# Design review: a minibinder against a GNAT family acetyltransferase

The starting design is an 89-residue minibinder modelled against an acetyltransferase (GNAT) family protein from Paenibacillus sophorae.

Target sequence: MSMHHGQIVGTISLELDVNIRELLYNHPVAHIVERRSNGRPVAYIPILAVDESFRGQGIGFSLVKEALQTVSRPVLSIGWVKPDTGWMAKAIFDRLGFERIAIIDEFWYADSVIKQYGCPYCGKTWCKCTADIVLLDAARSIDH

Starting design: MRRFRRFRDEDDRFRYIDPDGGLYKLPYENIIIILISREDDDLTDEELEEIAEAFESAYEASEDFRLFLRIRLLEIIPQFFGNSPSLLQ

The predicted pose of the binder on its target:
Amino acid sequence: MSMHHGQIVGTISLELDVNIRELLYNHPVAHIVERRSNGRPVAYIPILAVDESFRGQGIGFSLVKEALQTVSRPVLSIGWVKPDTGWMAKAIFDRLGFERIAIIDEFWYADSVIKQYGCPYCGKTWCKCTADIVLLDAARSIDH
Amino acid sequence: MRRFRRFRDEDDRFRYIDPDGGLYKLPYENIIIILISREDDDLTDEELEEIAEAFESAYEASEDFRLFLRIRLLEIIPQFFGNSPSLLQ
């Protein structure tokens, strides 16, 4: 598995057509996303990571901006809110025009019970983390 | 095998990589992965393939634990980063 000399400084992933109801556990916020998507596929950002020694240089912002330029469809993100620090990328998503459409406590709790996993973030069995759900409508919100 | 596609690169310092949607990535069809590398470091096709396989493995390992994708990524591919990656999301 030794592949690279530590040359990656950041990454983002973009899923191009998510099952909204499945992703959001049929929470009422799914109806908001479906309505605003208006029959278009919805993209989702599952991960955004930057090398710790390269933080503070706008790399995270550039990654999200670049990902948004690859699609012309609504984009959903689910911020994983840490108890102490909140959602680290919040400012990036705010700057790029994402709108918060829900904050959901214990968002993954039921899933963690059904699938029998503990949460490495909050340290609970089962997961007690809060989700910050944000959405960017297509095209008009990404004119920067 | 997996096919990588480079985006048109507007940043001379960085390269962008997206895997083609492939049959063997059924749970994560239509996934774009964008990577930023250091400076003029040219990744070979073999290196890009290895990175893609590691990311695919991370996605497959987190299929039932989508919310923990960050943890799987940090366990499988830390060698791709010069220092520990910091998850912003």
């Amino acid at each position: 598995m030794s592949m690279h000399h530590g040359q990656i400084v950041g990454t983002i992933s973009l899923e191009l057509d998510v099952n909204i109801r499945e992703l959001l556990y049929n929470h009422p916020v799914a109806h908001i996303v479906e309505r605003r998507s208006n029959g278009r596929p919805v993209a989702y950002i599952p991960i955004l990571a930057v090398d710790e020694s390269f933080r503070g240089q706008g790399i995270g912002f550039s990654l999200v901006k670049e990902a948004l330029q690859t699609v012309s469809r609504p984009v959903l993100s689910i911020g994983w809110v840490k108890p102490d620090t909140g959602w680290m990328a919040k400012a990036i998503f705010d700057r790029l025009g994402f709108e918060r459409i829900a904050i959901i406590d214990e968002f993954w709790y039921a899933d963690s019970v059904i699938k029998q996993y503990g949460c490495p973030y909050c340290g609970k069995t089962w997961c007690k983390c809060t989700a910050d759900i944000v959405l960017l409508d297509a095209a008009r919100s990404i004119d920067h | 095998m997996r096919r990588f596609r480079r985006f048109r690169d507007e940043d001379d310092r960085f390269r962008y990589i997206d895997p083609d949607g492939g049959l063997y990535k059924l749970p994560y069809e239509n996934i774009i992965i964008i990577l930023i590398s250091r400076e003029d470091d040219d990744l070979t096709d073999e290196e890009l393939e290895e990175i893609a396989e590691a990311f695919e493995s991370a996605y497959e390992a987190s299929e039932d634990f989508r919310l923990f994708l960050r943890i799987r990524l940090l366990e499988i591919i830390p060698q791709f980063f010069g220092n520990s990656p910091s998850l912003l999301q």

The binder's second strand and its flanking loops, Asn30 to Arg38, pair backbone to backbone with the target between Gln7 and Leu16. Its first helix rests on target Met3, Ile8 and Thr11, while its second reaches target Ile47, Trp80, Trp108 and Tyr117. Its tail runs alongside target Leu48 to Glu52. All structures and outcomes here are computed, and none has been checked by experiment.

## 1. L73K

Binder Leu73, in the second helix, rests against target Ile47. If the binder is edited by L73K, it is predicted to bind less strongly. The binder adopts a different pose, with Lys73 only grazing target Asp51. A charged side chain is probably a poor partner for isoleucine. The starting design remains the running best.

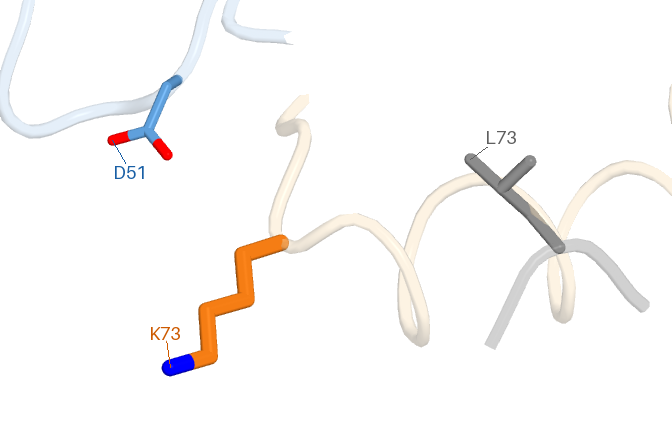
L73K near target Asp51, with the old binder laid onto the new pose; the old side chain is gray, the new one orange and target residues blue. These views use one predicted model apiece and draw its polar contacts as dashes; the text counts only contacts that most of the models share.

## 2. S37K and G82T

Binder Ser37, in the second strand, brushes target Gln7, Ile8 and Val9, and the loop residue Gly82 hydrogen-bonds through its backbone to target Asp51. Assuming the binder acquires S37K and G82T, the complex is expected to be less stable. No reliable pose emerges, and both are dropped. The loop may need glycine's flexibility, but the two effects cannot be separated.

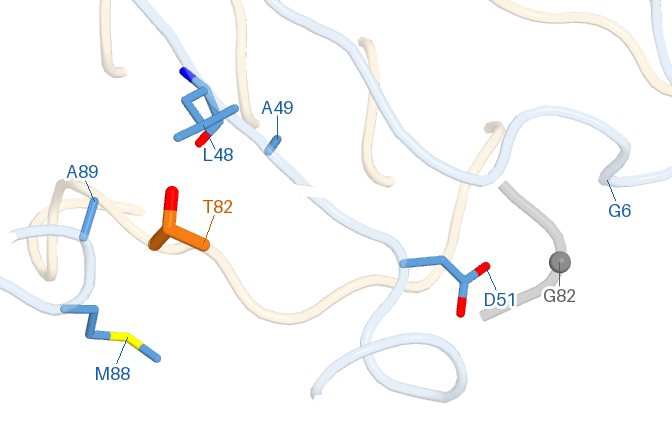
G82T, with the variant laid onto the earlier pose, among target Gly6, Leu48, Ala49, Asp51, Met88 and Ala89.

## 3. E29G

Binder Glu29 lies in the loop before the second strand and has no lasting contact with the target. The predicted effect of E29G on binding, judged against the running best, is an improvement, and it is carried forward. Gly29 has no lasting contact either, but binder Leu87 gains a hydrogen bond to target Lys82, and binder Gln89 trades contact with target Ile45 for bonds to the backbone of target Leu48 and Ile78. A more flexible loop may let the binder settle differently, though local contacts do not explain the gain.

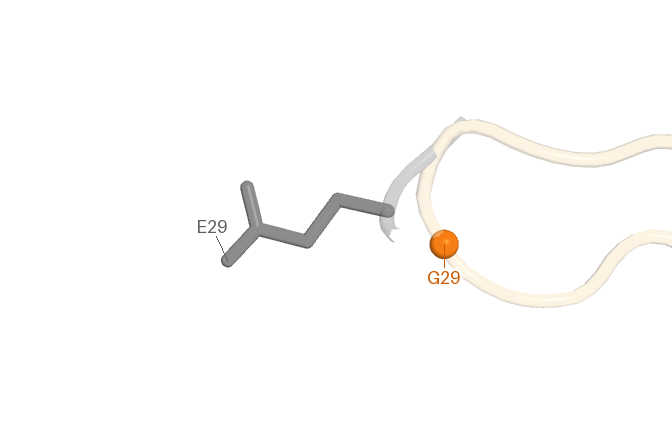
E29G, with no target residue near enough to draw.

## 4. L35M and P85A

Binder Leu35, in the second strand, leans on target Ile8, while Pro85 in the tail skims target Ala49 to Glu52. Edited by L35M and P85A, the binder is predicted to bind less strongly, so neither is kept. Met35 still meets Ile8, Ala85 stays marginal, and binder Asp41 leaves target Gln7. Both replacements are more flexible, which could be the cost, but the contacts say little.

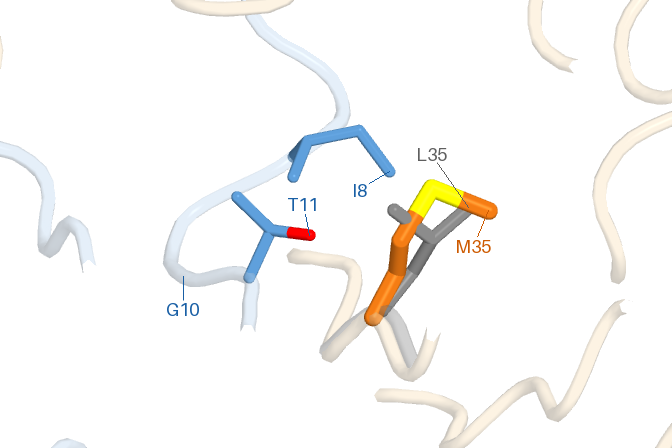
L35M beside target Ile8, Gly10 and Thr11.

## 5. L35E

Here binder Leu35, against target Ile8, changes alone. With L35E, the modelled complex is far less stable, and the mutation is discarded. The binder cannot be placed with confidence. The likely reason is that a carboxylate gives up water beside Ile8 while offering none of leucine's hydrophobic fit.

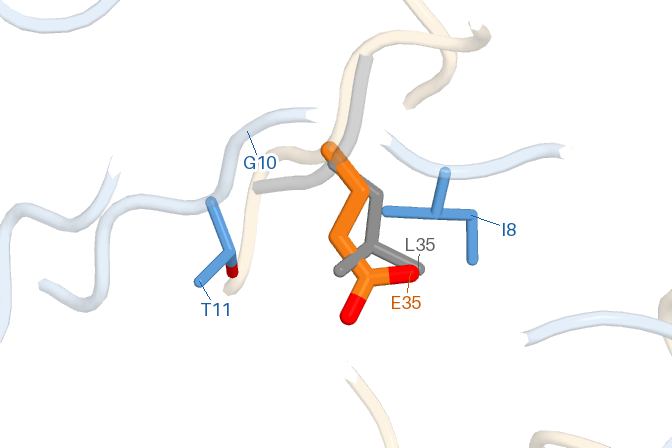
L35E with target Ile8, Gly10 and Thr11.

## 6. I36L and Q89R

Binder Ile36 pairs with the backbone of target Val9 and Gly10 and touches target Val9 and Leu63. The binder's last residue, Gln89, nestles among target Leu48, Trp87 and Phe93, with hydrogen bonds to target Ser77 and its surroundings. The computed effect of I36L with Q89R is a reduction in binding, and neither is kept. Leu36 preserves the pairing and touches target Ile59 in place of Leu63. Arg89 moves to target Tyr117, and binder Leu67 loses target Trp80 and Trp108. Arginine may be too long and charged for the terminal pocket, though its share is not isolated.

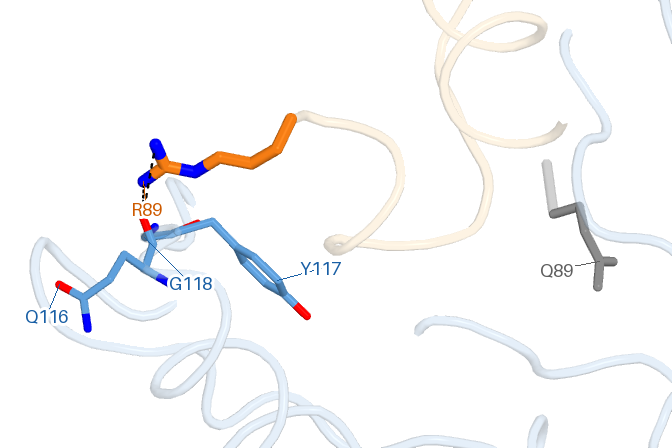
Q89R near target Gln116, Tyr117 and Gly118, with the old binder laid onto the new pose.

## 7. I36Q and R66Q

Binder Ile36 contacts target Val9 and Leu63. In the running best, Arg66 of the second helix forms a salt bridge with target Glu22 and lies against target Tyr25. If the binder takes I36Q and R66Q, it is predicted to bind less strongly, so the running best stands. Gln36 keeps the strand pairing and Gln66 hydrogen-bonds to target Glu15, but the pose shifts and binder Leu67 leaves target Trp80 and Trp108. Losing the charge pair may unsettle the helix, although either mutation could contribute.

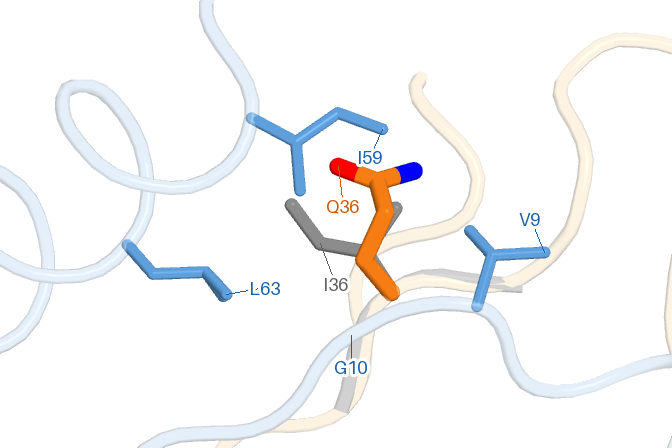
I36Q among target Val9, Gly10, Ile59 and Leu63.

## 8. N30T and L35I

Binder Asn30, just before the second strand, pairs with target Leu16 and hydrogen-bonds to the backbone of target Asp17. Binder Leu35 touches target Ile8. Assuming the binder acquires N30T and L35I, the complex is expected to be far less stable, and the variant is set aside. It has no dependable pose. Threonine may fail to reproduce asparagine's bond at the strand's entrance, but this pair alone cannot show that.

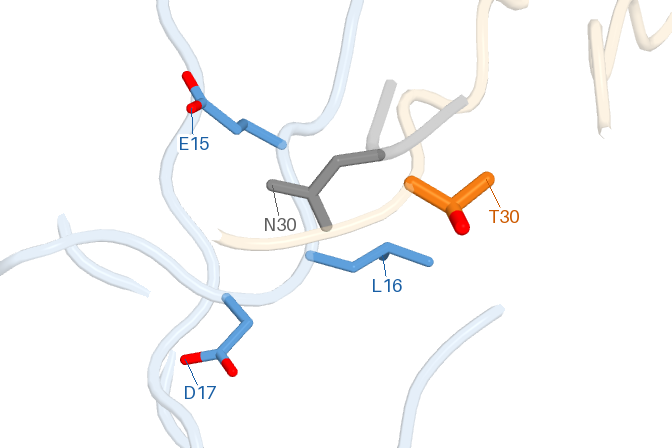
N30T beside target Glu15, Leu16 and Asp17.

## 9. Q89M

Binder Gln89 hydrogen-bonds to target Ser77, Ile78 and Trp87 in a largely hydrophobic pocket. The predicted effect of Q89M on binding is about neutral, and glutamine stays. Met89 fits against target Ile45, Ile47, Leu48 and Phe93 and retains a backbone bond to target Trp80. Hydrophobic contact seems to make up for the lost polar bonds.

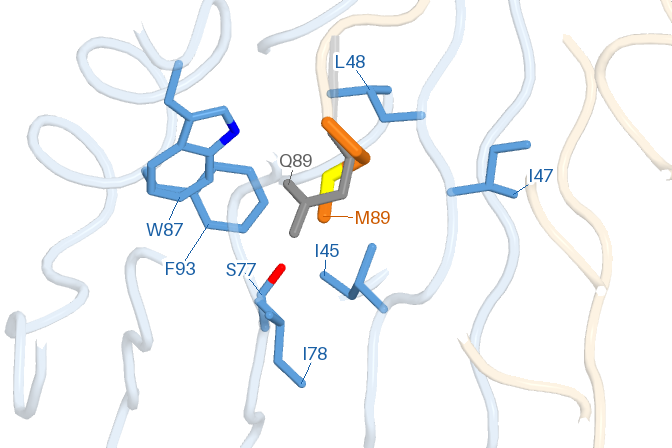
Q89M among target Ile45, Ile47, Leu48, Ser77, Ile78, Trp87 and Phe93.

## 10. F80Y and S84Q

Binder Phe80 ends the second helix, resting on target Ile8 and bonding to the backbone there and at Gln7. Binder Ser84 makes a backbone bond with target Glu52. With F80Y and S84Q, the binder is predicted to bind about as strongly, leaving the running best unchanged. Both new residues keep these contacts, presumably because the ring survives and backbone bonds depend little on the side chain.

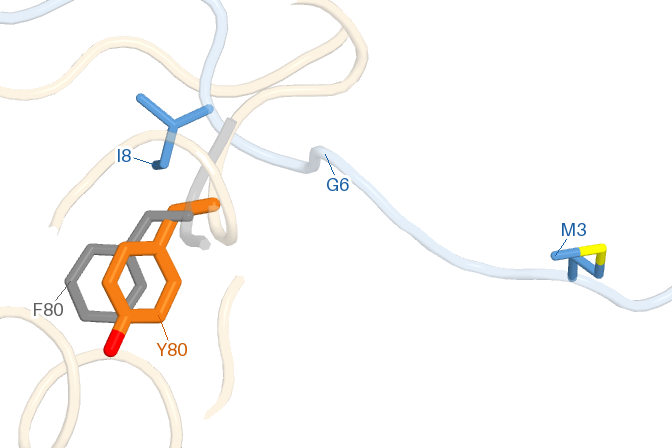
F80Y near target Met3, Gly6 and Ile8.

## 11. F81W

Binder Phe81, in the loop after the second helix, sits against target Ile8, Val9, Gly10 and Asp51. Given F81W, the computed complex is far less stable, so phenylalanine is retained. The pose shifts, Trp81 only brushes target Ala49 and Tyr121, and binder Leu67 loses target Trp80. The larger indole probably cannot fit the space that holds a phenyl ring.

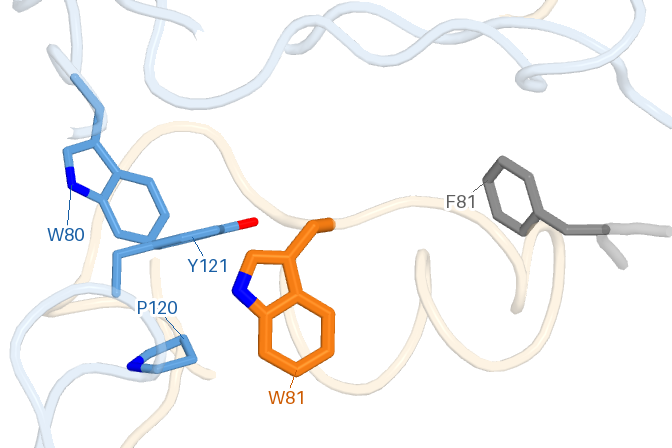
F81W with target Trp80, Pro120 and Tyr121, the old binder laid onto the new pose.

## 12. L35I and I36E

In the second strand, binder Leu35 touches target Ile8, and binder Ile36 touches target Val9 and Leu63. The predicted effect of L35I with I36E, judged against the running best, is an improvement, and both join E29G. Ile35 holds Ile8, while Glu36 keeps the backbone pairing and Val9 but gives up Leu63. Binder Phe55 gains contact with target Thr11.

Isoleucine's preference for strands may help, and Glu36 shows no salt bridge, but neither mutation can be credited alone. That Ile35 is acceptable here suggests N30T as the likelier problem in variant 8.

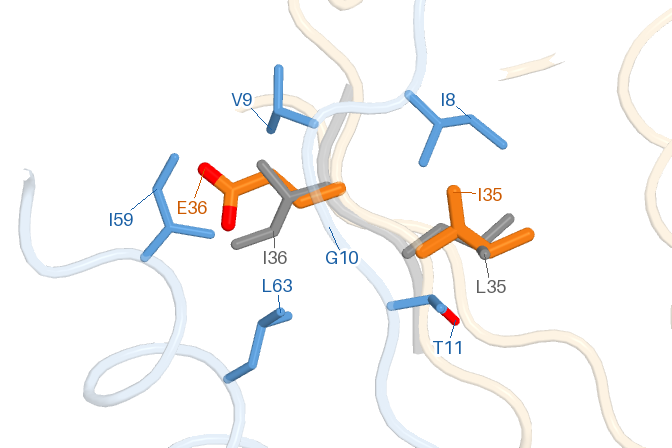
L35I and I36E with target Ile8 to Thr11, Ile59 and Leu63.

## 13. L73H

Binder Leu73 still lies against target Ile47 in the new running best. If edited by L73H, the binder is predicted to bind far less strongly, and leucine stays. His73 finds no consistent partner, the pose shifts, and binder Arg66 and Leu67 lose target Leu23 and Trp80, respectively. As with lysine, a more polar residue appears unable to seat the helix on Ile47.

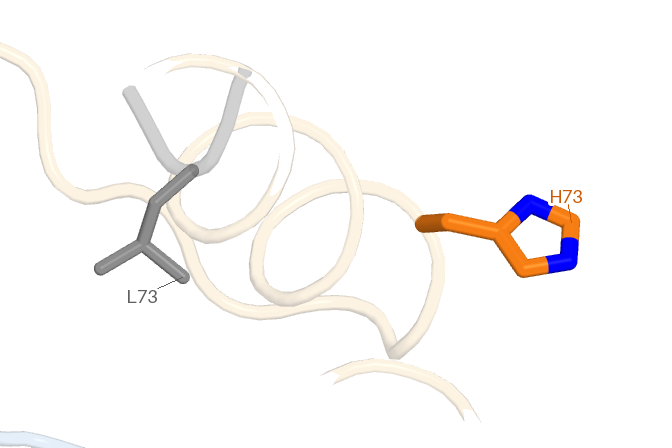
L73H, with the old binder laid onto the new pose and no target residue near enough to draw.

## 14. I33T

Binder Ile33, in the second strand, has only glancing contact with target Thr11, Ile12 and Ser13. Assuming the binder acquires I33T, the complex is expected to be less stable, so it is not adopted. Thr33 hydrogen-bonds to target Ser13, but binder Tyr59 loses its own bond to that serine, and binder Lys25 loses a salt bridge with target Glu66. The new bond may merely displace an existing one.

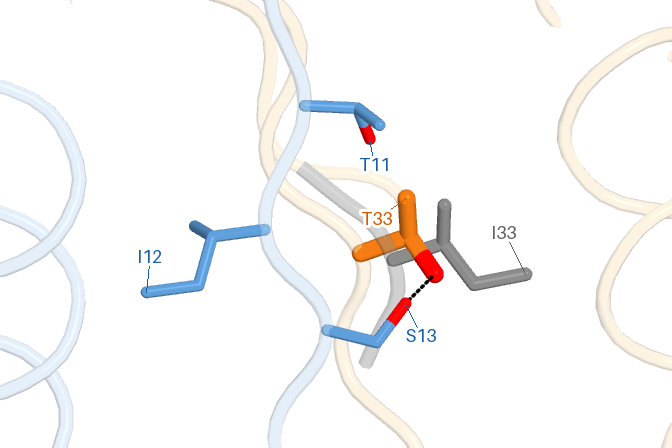
I33T opposite target Thr11, Ile12 and Ser13.

## 15. L88Q

Binder Leu88, in the tail, is enclosed by target Leu48, Val50, Met88 and Ala89, with backbone bonds to Leu48 and Ala89. The modelled effect of L88Q on binding is a large reduction, and it is dropped. Gln88 has no settled contact, and neighbouring Gln89 loses target Ile47 and Leu48. Leucine likely anchors the tail in a hydrophobic pocket that an amide does not suit.

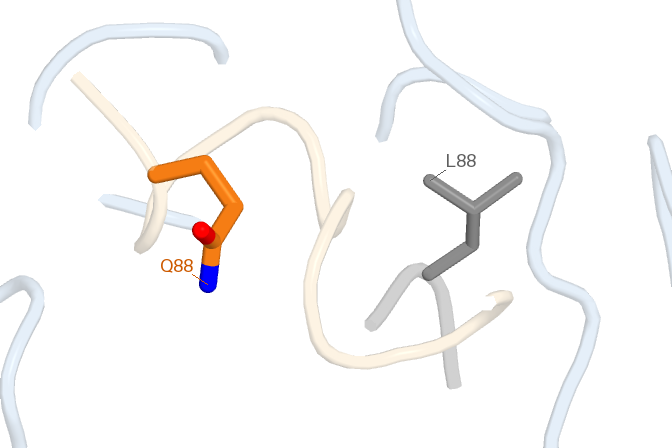
L88Q, with the old binder laid onto the new pose and no target residue within drawing range.

## 16. L67E and F80I

At opposite ends of the second helix, binder Leu67 meets target Trp80, Trp108, Tyr117 and Cys127, and binder Phe80 meets target His4 and Ile8. With L67E and F80I, the binder is predicted to bind far less strongly, and neither is kept. Glu67 disengages, and Ile80 only skims target Met3, His4 and Ile8. A charge facing the aromatic cluster and the loss of a ring are both plausible causes.

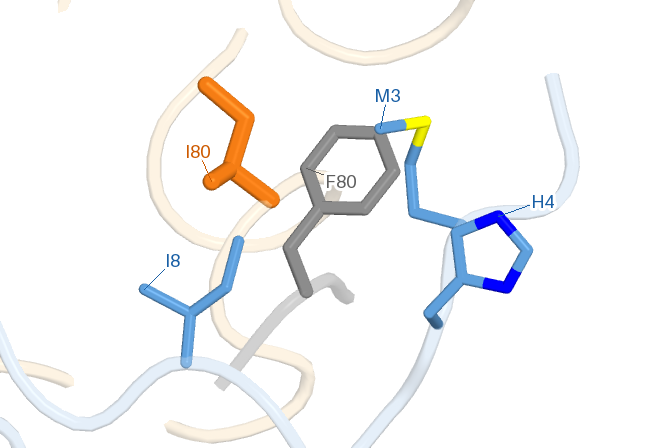
F80I near target Met3, His4 and Ile8.

## 17. F55V

Binder Phe55, in the first helix, rests on target Thr11. Once the binder acquires F55V, the computed complex is less stable, and the running best stands. Val55 makes no lasting contact, and binder Tyr59 loses its bond to target Ser13. Valine is probably too short to span the gap from helix to target.

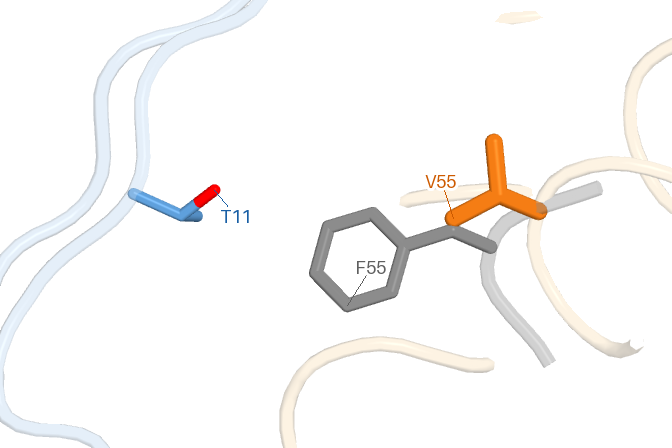
F55V beside target Thr11.

## The overall best design

The best design is variant 12, carrying E29G, L35I and I36E. Its predicted binding is far better than the starting design's, and its interface is modelled with confidence.

Final design: MRRFRRFRDEDDRFRYIDPDGGLYKLPYGNIIIIIESREDDDLTDEELEEIAEAFESAYEASEDFRLFLRIRLLEIIPQFFGNSPSLLQ

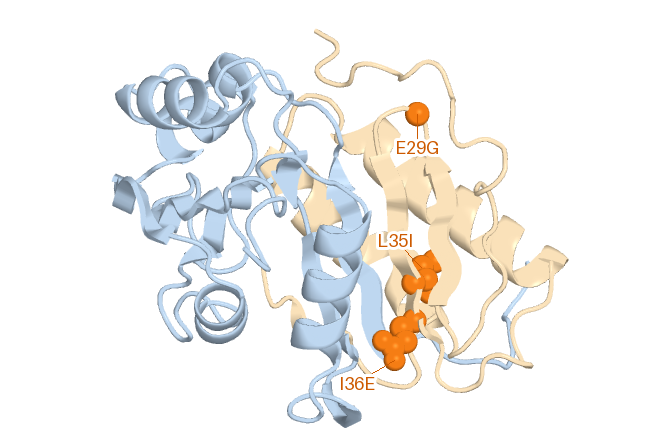
The whole final complex, with the target pale blue, the binder pale orange and the side chains that differ from the start as orange spheres.

## What this target wants from a binder

The predictions favor backbone pairing along target Gln7 to Leu16 and Leu48 to Glu52, secured by hydrophobic side chains of suitable size. Single mutations support binder Leu88 in the pocket around target Leu48 and Val50, Leu73 on target Ile47, Phe81 against target Ile8 to Gly10, Phe55 on target Thr11, and a nonpolar residue at 35, such as leucine or isoleucine, on target Ile8. They also favor glycine at binder position 29 and isoleucine over threonine at 33.

Paired mutations give less certain support for binder Leu67 in the target's aromatic cluster, a ring at binder position 80, and keeping binder Asn30, Arg66 and Gly82. There is room for glutamate at binder position 36 alongside Ile35, serine or glutamine at 84, and glutamine or methionine at 89.

The predictions disfavor polar or charged residues at the binder's hydrophobic anchors, a larger ring at 81, a short side chain at 55, and possibly arginine at 89.